Student: What makes this site chemically awkward for a binder? The target is the UPF0234 protein HED60_12130, from bacteria, and the starting design is a 69-residue minibinder.
Target sequence: MPSFDIVSKIEPHELENALNNTRKAIMQRYDFRGSPVEITHDAKANTLSITAADKMKSEAVKEILQQQAVKRGLDLKVLKFDEAEPAAGTAYRRTVHIQQGIPQDVAKNIVKQIKESKIKVQASIQGEEVRVNGKKIDDLQSVIQMLKADDKIGVPLQFVNMKS
Starting design: DSDLDKFLKLIEDNFEPKTAKYFKRYIKRLVKKKKLSDDIEDIEMNSKSASAIFKDEDGKKKRVILVAN

Computed backbone of the complex, before any changes:
């Protein structure tokens, strides 16, 4: 039965490149004199923890990381920045959530939109992905075009594993 | 002989004494406080800055970035 998968994946090397370029930018900026920066990557939780010497430097690191992510072609929707919180001394800590996969609420909305389209396909949530199957490849392509045209989907989507 | 000892020696060799003392103190305090491994990755330096990756006991990677006063 013809099918494809809807996914939302970050290329790991592009995120790593954005982080490396953020580090290099900090290392060259005079405004970071005497201002240590710590970036902890929790790969299991898909989070970054950023500690900066003060609130102003915390905002500067956020801005640099956003700029470097855009330069690497990452959609900014994949980085969700929490508010910076006070830490030891004058330091501030910020958690950044790395969006990997389709969130459950977004996946439910995608399935709802497919159902409301009345295109003759079946859609199911499978973990962090949505699978679409149907009798006709043209119907699968119609779903893809509908979802590509939707500006309200809160994560970037890729359409993969097309099977006849 | 540890990667930490090598990193501290590089800091001593590449920065003026006041800066090297500050960087080494910060790193030693951080390693002790956060129980970081002596295994250090991706050491990088320029004329004013030092950076490296440490691992905590949970295997999380912590990038530390120090810029001279």
């Amino acid at each position: 039965m013809p099918s494809f998968d809807i996914v939302s994946k970050i290329e790991p090397h592009e995120l790593e490149n954005a982080l490396n370029n953020t580090r290099k930018a900090i290392m060259q900026r005079y405004d970071f004199r005497g201002s240590p920066v710590e970036i902890t990557h929790d790969a299991k939780a898909n989070t970054l923890s950023i500690t900066a010497a003060d609130k102003m430097k915390s905002e500067a690191v956020k801005e640099i990381l956003q700029q470097q992510a855009v330069k690497r072609g990452l959609d900014l929707k994949v980085l969700k920045f929490d508010e910076a919180e006070p830490a030891a001394g004058t330091a501030y800590r910020r958690t950044v959530h790395i969006q990997q996969g389709i969130p459950q609420d977004v996946a439910k909305n995608i399935v709802k939109q497919i159902k409301e389209s009345k295109i003759k396909v079946q859609a199911s949530i499978q973990g962090e992905e949505v699978r679409v199957n149907g009798k006709k490849i043209d119907d699968l392509q119609s779903v893809i075009q509908m979802l590509k045209a939707d500006d309200k989907i809160g994560v970037p989507l890729q359409f993969v594993n097309m099977k006849s | 002989d540890s990667d930490l000892d090598k990193f501290l020696k590089l800091i001593e060799d590449n920065f003026e004494p006041k800066t090297a003392k500050y960087f080494k103190r910060y790193i030693k305090r951080l390693v002790k406080k956060k129980k970081l491994s002596d295994d250090i990755e991706d050491i990088e330096m320029n004329s004013k800055s030092a950076s490296a990756i440490f691992k905590d006991e949970d295997g999380k990677k912590k990038r530390v970035i120090l810029v001279a006063n």

Tutor: The site asks for several kinds of chemistry at once. The target's strand from Val37 to Asp42 offers backbone groups that want hydrogen-bonding partners. Beside it lie greasy Ile26 and Met27, positive Arg23, negative Glu38, and a loop with Gly34 and Pro36. The starting design lays its third strand along the target's strand, with its second helix near Pro36 and Glu38. Everything here, structures and binding effects alike, is computed; nothing has been measured.

Student: Start near the binder's end, with leucine in place of Ala68. Does that variant gain or lose affinity for the target?

Tutor: Ala68 sits in the closing loop, just grazing the target's Arg33 and Gly34. The prediction is a loss of affinity, so the starting design remains the current lead. Leu68 makes the same slight contacts, which don't explain the drop; its extra bulk may fit poorly.

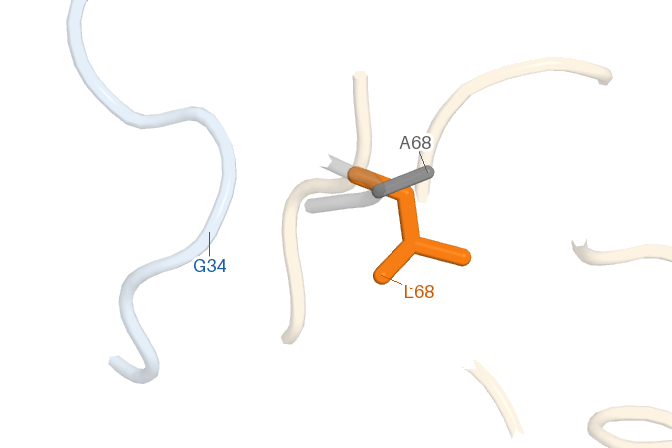
Leucine (orange) in place of Ala68 (gray), near the target's Gly34 (blue). Each close-up shows one of several predicted models, with close polar atoms joined by dashes; the text follows the consensus of the predictions, so the two can differ.

Student: What's the binding outcome of a double substitution, valine in place of Ile65 and leucine in place of Asn69?

Tutor: Ile65, on the third strand, packs on the target's Arg23, Ile26 and Val37 and pairs backbone to backbone with Val37. Asn69's side chain hydrogen-bonds to the backbone of the target's Gly34. The predicted outcome is a large reduction, and the lead stands. The model finds no trustworthy placement for this design, so its contacts can't be read. Losing Asn69's polar group may matter, but the pair can't be separated here.

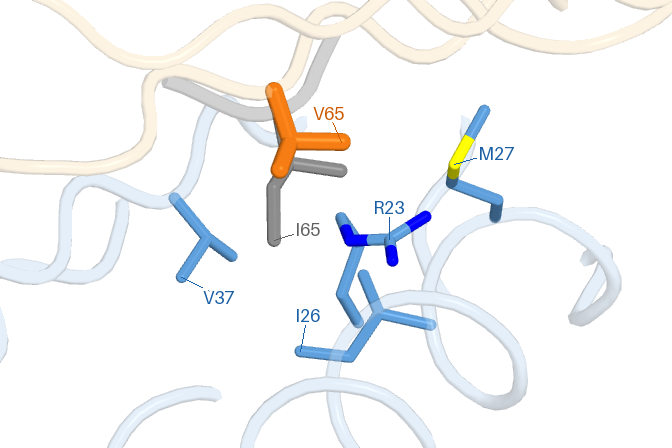
Valine in place of Ile65, laid onto the earlier design's pose, near the target's Arg23, Ile26, Met27 and Val37.

Student: Next, glutamine in place of Glu44 together with alanine in place of Leu66. Is that better, worse or the same as the current lead?

Tutor: Glu44, on the first strand, forms a salt bridge with the target's Arg23 and packs on Met27. Leu66, on the third, packs on the target's Pro36. The design is predicted to be far worse, so it is set aside. Again the pose is unreliable. Glutamine lacks the charge for a salt bridge and alanine offers less surface, but either change, or both, could be responsible.

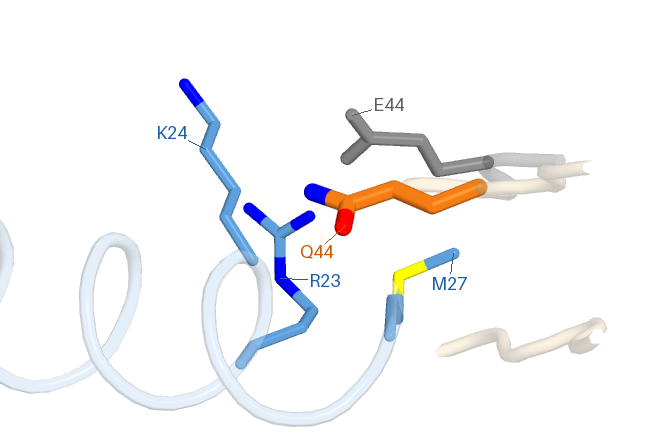
Glutamine in place of Glu44, laid onto the earlier design's pose, near the target's Arg23, Lys24 and Met27.

Student: What does tyrosine in place of Lys62 do to binding strength?

Tutor: Lys62, on the third strand, has a salt bridge with the target's Glu38 and a hydrogen bond to Thr40. Binding strength is predicted to decrease, and the lead is unchanged. Tyr62 packs on Thr40 but has no positive charge to offer Glu38, which is the likely cost.

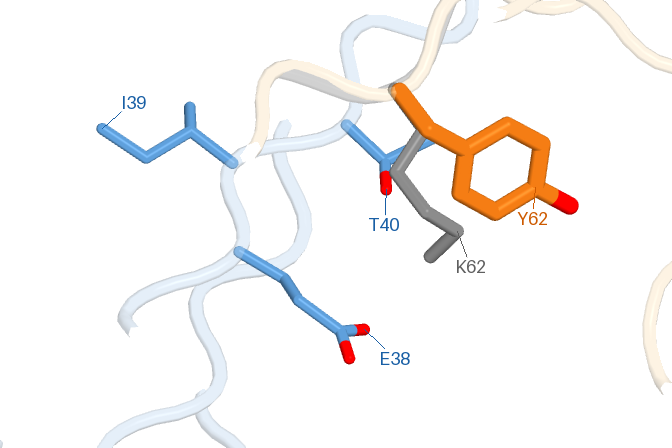
Tyrosine in place of Lys62, near the target's Glu38, Ile39 and Thr40.

Student: Could glutamic acid in place of Tyr26 boost binding?

Tutor: Tyr26, on the second helix, packs on the target's Pro36 and hydrogen-bonds to Glu38. The prediction is no: binding likely weakens, and the lead stays. Glu26 only brushes Pro36. The binder's Lys34 picks up a salt bridge with Glu38, yet that doesn't rescue the design. A negative side chain probably suits a spot beside Glu38 poorly.

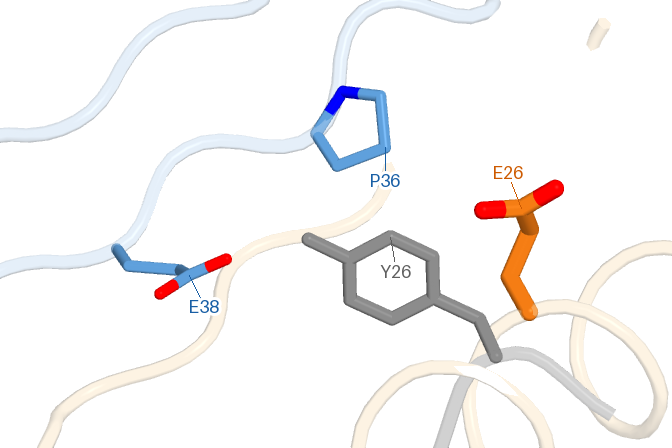
Glutamic acid in place of Tyr26, near the target's Pro36 and Glu38.

Student: How does recognition change with methionine in place of Lys62 and threonine in place of Ile65?

Tutor: This touches both the Glu38 salt bridge and the greasy contact with Arg23, Ile26 and Val37. Recognition is predicted to worsen greatly, so neither substitution is kept. No dependable pose emerges. Methionine removes a charge and threonine is smaller and more polar than isoleucine; the pair doesn't show which hurts more.

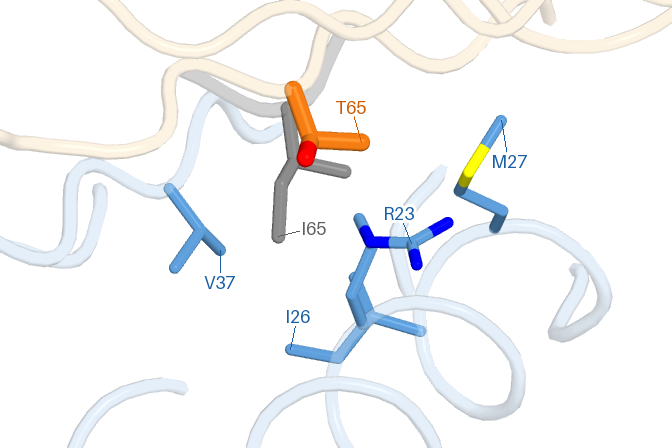
Threonine in place of Ile65, laid onto the earlier design's pose, near the target's Arg23, Ile26, Met27 and Val37.

Student: Back on the second helix, does tyrosine in place of Phe23 gain or lose affinity?

Tutor: Phe23 has no steady contact with the target in the starting design. The variant is predicted to gain affinity, by a large margin, and becomes the current lead. Tyr23 packs on the target's Gly34 and Pro36, and its side chain hydrogen-bonds to Gly34's backbone. The added hydroxyl, on an otherwise similar ring, is the likely reason.

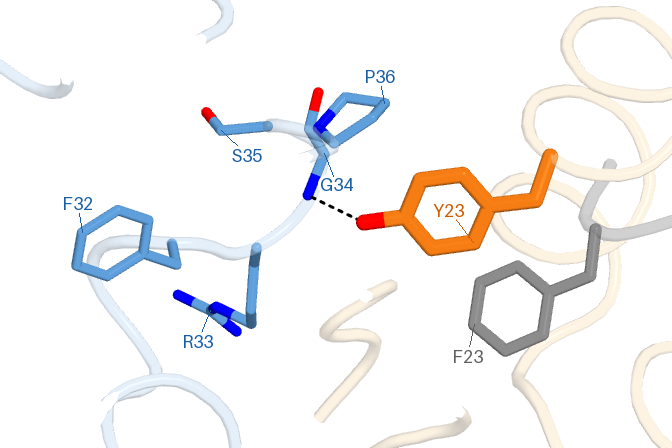
Tyrosine in place of Phe23, near the target's Phe32, Arg33, Gly34, Ser35 and Pro36.

Student: With Tyr23 carried forward, what's the binding outcome of valine in place of Ile65 by itself?

Tutor: Ile65 still packs on the target's Arg23, Ile26 and Val37 and pairs with Val37's backbone. A reduction is predicted, so isoleucine stays. Val65 keeps the backbone pairing and the packing on Arg23 and Ile26, but loses its packing on Val37. The shorter side chain probably fills the greasy patch less well.

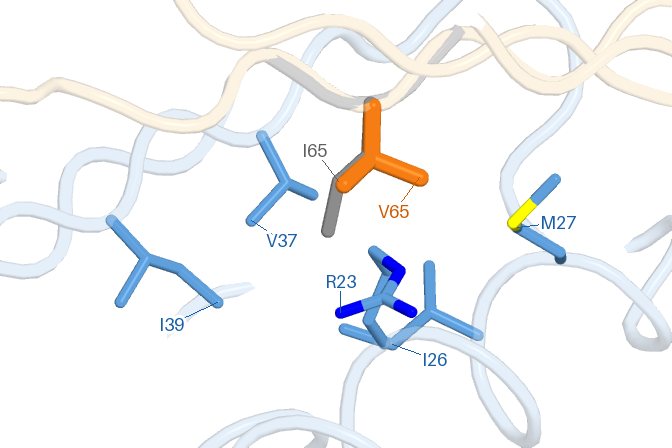
Valine in place of Ile65, near the target's Arg23, Ile26, Met27, Val37 and Ile39.

Student: Is glycine in place of Asp56 better, worse or the same as the current lead?

Tutor: Asp56, on the second strand, only skims the target's Thr40. The two designs are predicted to be about the same, and the lead keeps Asp56. Gly56 has no steady contact, so little seems to have been at stake.

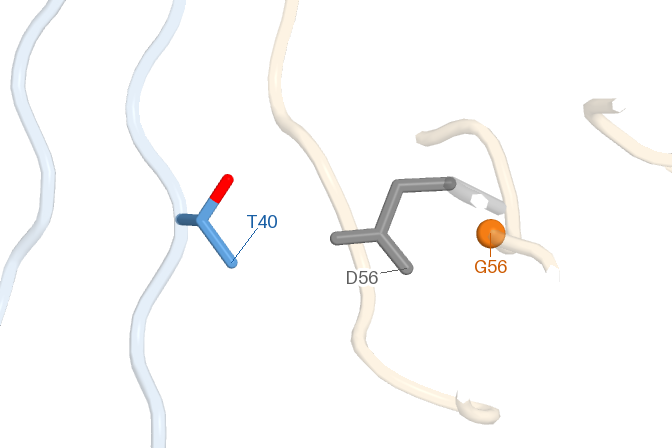
Glycine in place of Asp56, near the target's Thr40.

Student: What about binding strength with glutamic acid in place of Lys62?

Tutor: In the current lead, Lys62 packs on the target's Glu38 and forms a salt bridge with it. Binding strength is predicted to decrease, so the lysine remains. Glu62 still packs there, but now sets negative charge against negative charge. Lys34 of the binder gains a salt bridge with Glu38, evidently not enough to compensate.

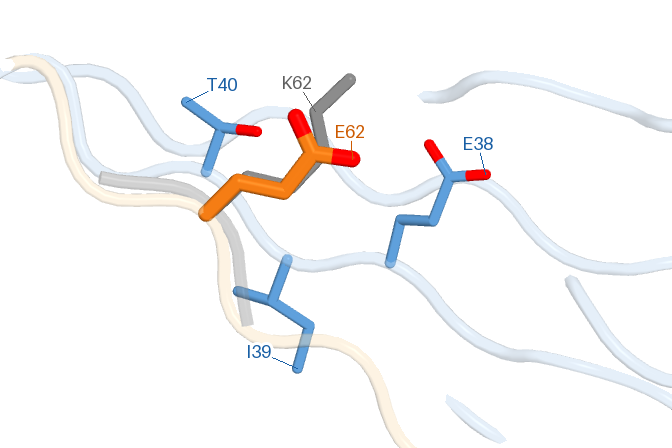
Glutamic acid in place of Lys62, near the target's Glu38, Ile39 and Thr40.

Student: Could isoleucine in place of Tyr23, combined with asparagine in place of Lys48, boost binding?

Tutor: Tyr23 holds the target's Gly34 and Pro36, while Lys48, in a loop, has no steady contact. The prediction is no: binding likely falls sharply, and the lead is unchanged. Ile23 makes no steady contact, and Asn48 merely grazes the target's Tyr30. Isoleucine has neither ring nor hydroxyl, a plausible cause, though the pair doesn't prove it.

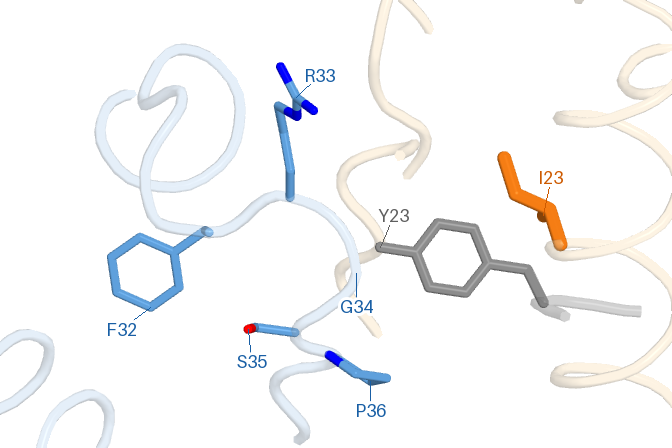
Isoleucine in place of Tyr23, near the target's Phe32, Arg33, Gly34, Ser35 and Pro36.

Student: How is recognition altered by leucine in place of Glu44 and lysine in place of Val67?

Tutor: Glu44 has its salt bridge with the target's Arg23. Val67, on the third strand, packs on Ile26, Phe32 and Arg33 and pairs with Gly34's backbone. Recognition is predicted to be much worse, so both residues stay. The pose can't be trusted. Leucine cannot pair with Arg23's charge, but the two substitutions' shares remain unknown.

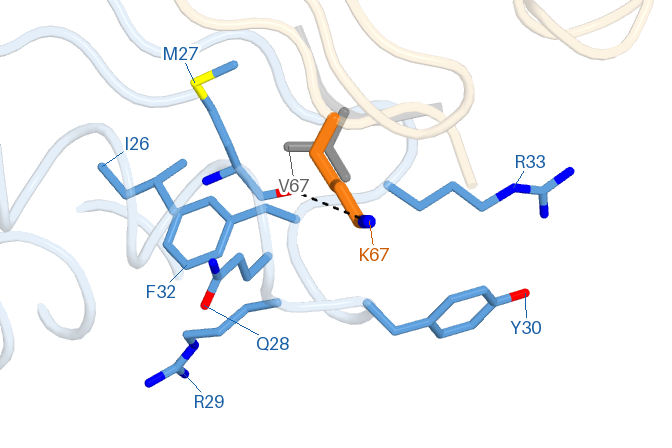
Lysine in place of Val67, near the target's Ile26, Met27, Gln28, Arg29, Tyr30, Phe32 and Arg33.

Student: Does phenylalanine in place of Val67 gain or lose affinity?

Tutor: It replaces that same compact residue against Ile26, Phe32 and Arg33. A large loss of affinity is predicted, and valine is retained. No reliable contacts can be read for Phe67. It is greasy too, so size is the likelier problem.

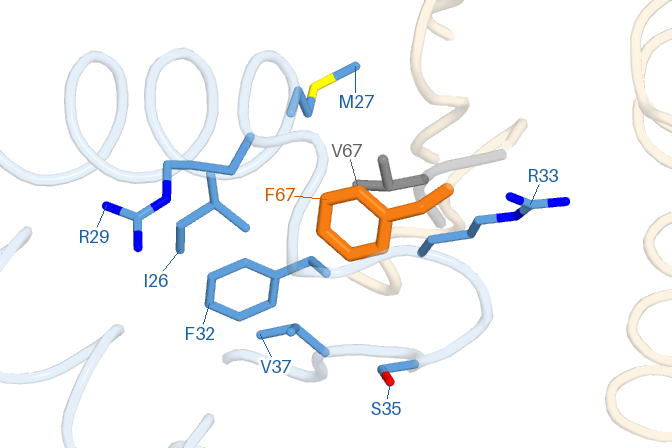
Phenylalanine in place of Val67, near the target's Ile26, Met27, Arg29, Phe32, Arg33, Ser35 and Val37.

Student: And the binding outcome of lysine in place of Val67, with nothing else changed?

Tutor: The same valine contacts are at stake. A reduction is predicted, so the lead holds. Lys67 actually reaches more of the target, from Met27 to Arg33, and keeps the backbone pairing with Gly34. The contacts therefore don't explain the loss; a positive charge near the target's Arg29 and Arg33 may be a cost.

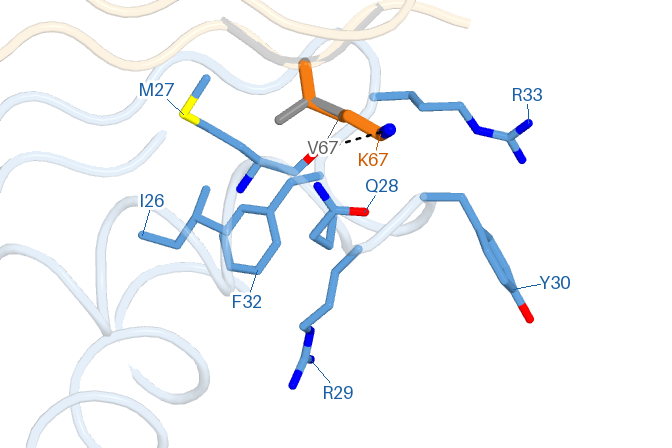
Lysine alone in place of Val67, near the target's Ile26, Met27, Gln28, Arg29, Tyr30, Phe32 and Arg33.

Student: Take proline in place of Ala50 with arginine in place of Lys61. Better, worse or the same?

Tutor: Ala50, on the second strand, lightly touches the target's Met27; Lys61, on the third, lightly touches Ile39, Thr40 and His41. The pair is predicted to be far worse and is not adopted. Its pose is unreliable. Proline often disrupts strands, a possible cause, but the arginine is not cleared.

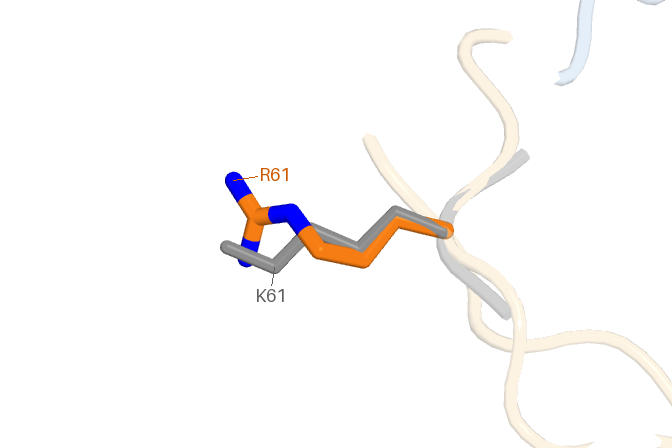
Arginine in place of Lys61, laid onto the earlier design's pose, with no target residue close enough to draw.

Student: What does glycine in place of Lys48 do to binding strength?

Tutor: Lys48 has no steady contact in the current lead. Binding strength is predicted to be essentially unaffected, and the lead keeps its lysine. Gly48 has no steady contact either, consistent with a side chain that contributes little.

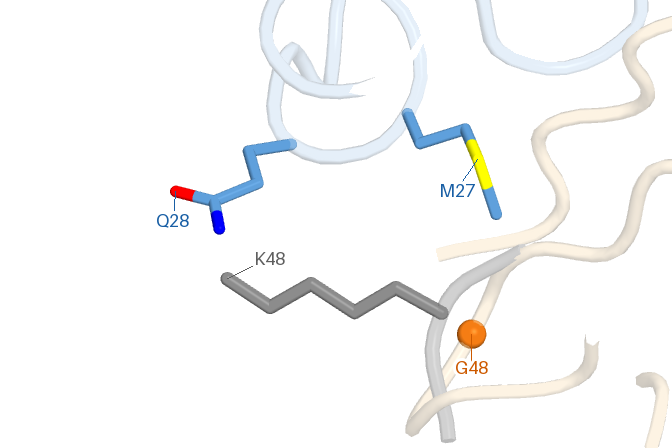
Glycine in place of Lys48, near the target's Met27 and Gln28.

Student: Could lysine in place of Asp58 boost binding?

Tutor: Asp58 lies in a loop without steady target contact. Probably not: binding is predicted to stay level, and the lead is unchanged. Lys58 doesn't engage the target either, so even reversing the charge seems to matter little here.

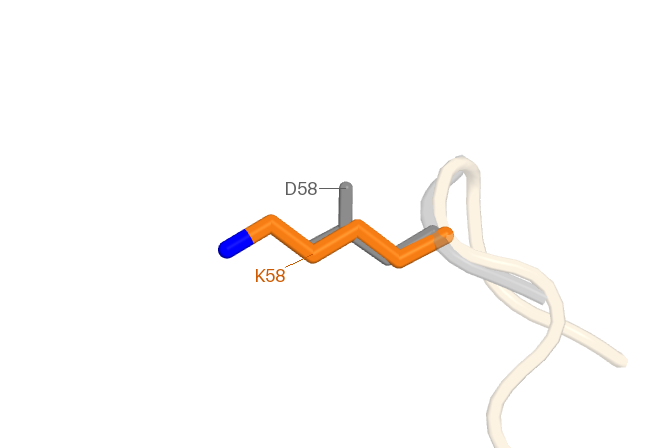
Lysine in place of Asp58, with no target residue close enough to draw.

Student: How do alanine in place of Ser49 and isoleucine in place of Lys61, made together, alter recognition?

Tutor: Ser49, on the second strand, packs on the target's Met27 and hydrogen-bonds to its backbone; Lys61 makes only light contacts. Recognition is predicted to improve, and both substitutions join Tyr23 in the lead. Ala49 keeps the packing but loses the hydrogen bond, while Ile61 pairs backbone to backbone with His41. Swapping polar side chains for greasy ones may help, but the gain belongs to the pair.

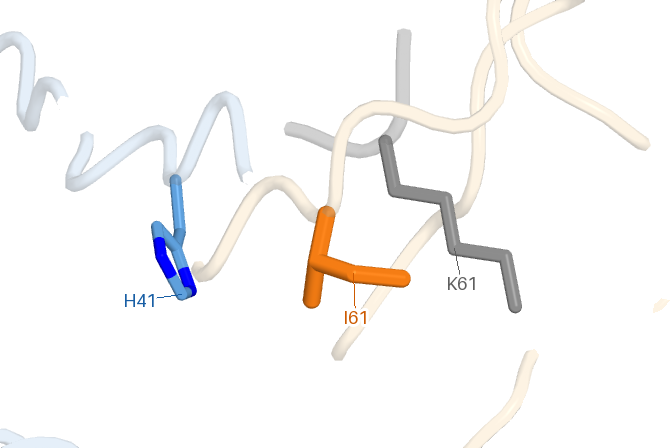
Isoleucine in place of Lys61, near the target's His41.

Student: Which design finishes as the overall best?

Tutor: The one carrying Tyr23, Ala49 and Ile61, predicted to bind far better than the starting design.
Final design: DSDLDKFLKLIEDNFEPKTAKYYKRYIKRLVKKKKLSDDIEDIEMNSKAASAIFKDEDGKIKRVILVAN

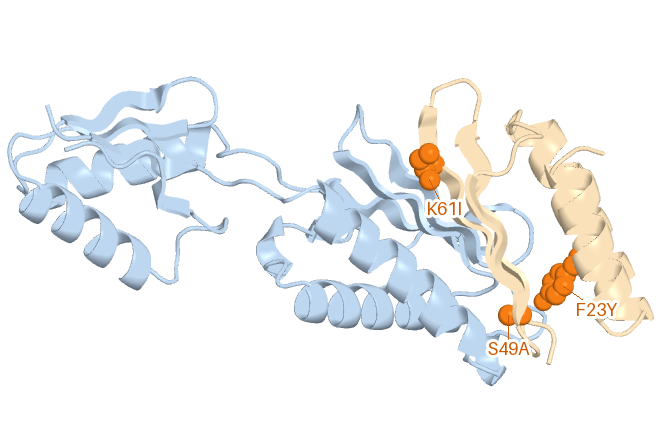
The whole final complex, with the target pale blue, the binder pale orange and the side chains that differ from the start as orange spheres.

Student: So what does this target want from a binder?

Tutor: The predictions favor a third strand paired along the target's strand, with a side chain suited to each neighbor. Position 65 wants isoleucine against Arg23, Ile26 and Val37; valine alone falls short. Position 67 wants compact valine, since phenylalanine and lysine both lose. Position 62 wants lysine facing Glu38; tyrosine and glutamic acid each cost binding.

On the second helix, tyrosine is favored at 23 for Gly34 and Pro36, and at 26 for Pro36 and Glu38. Avoid a negative side chain at 26, and extra bulk at 68.

Some advice is less certain. Keeping Glu44 opposite Arg23, Leu66 on Pro36 and Asn69 near Gly34 is sensible, but those positions changed only in pairs. Alanine at 49 with isoleucine at 61 is favored as a combination, not as two proven gains. Positions 48, 56 and 58 look tolerant of the single substitutions tried, so they offer freedom rather than grip.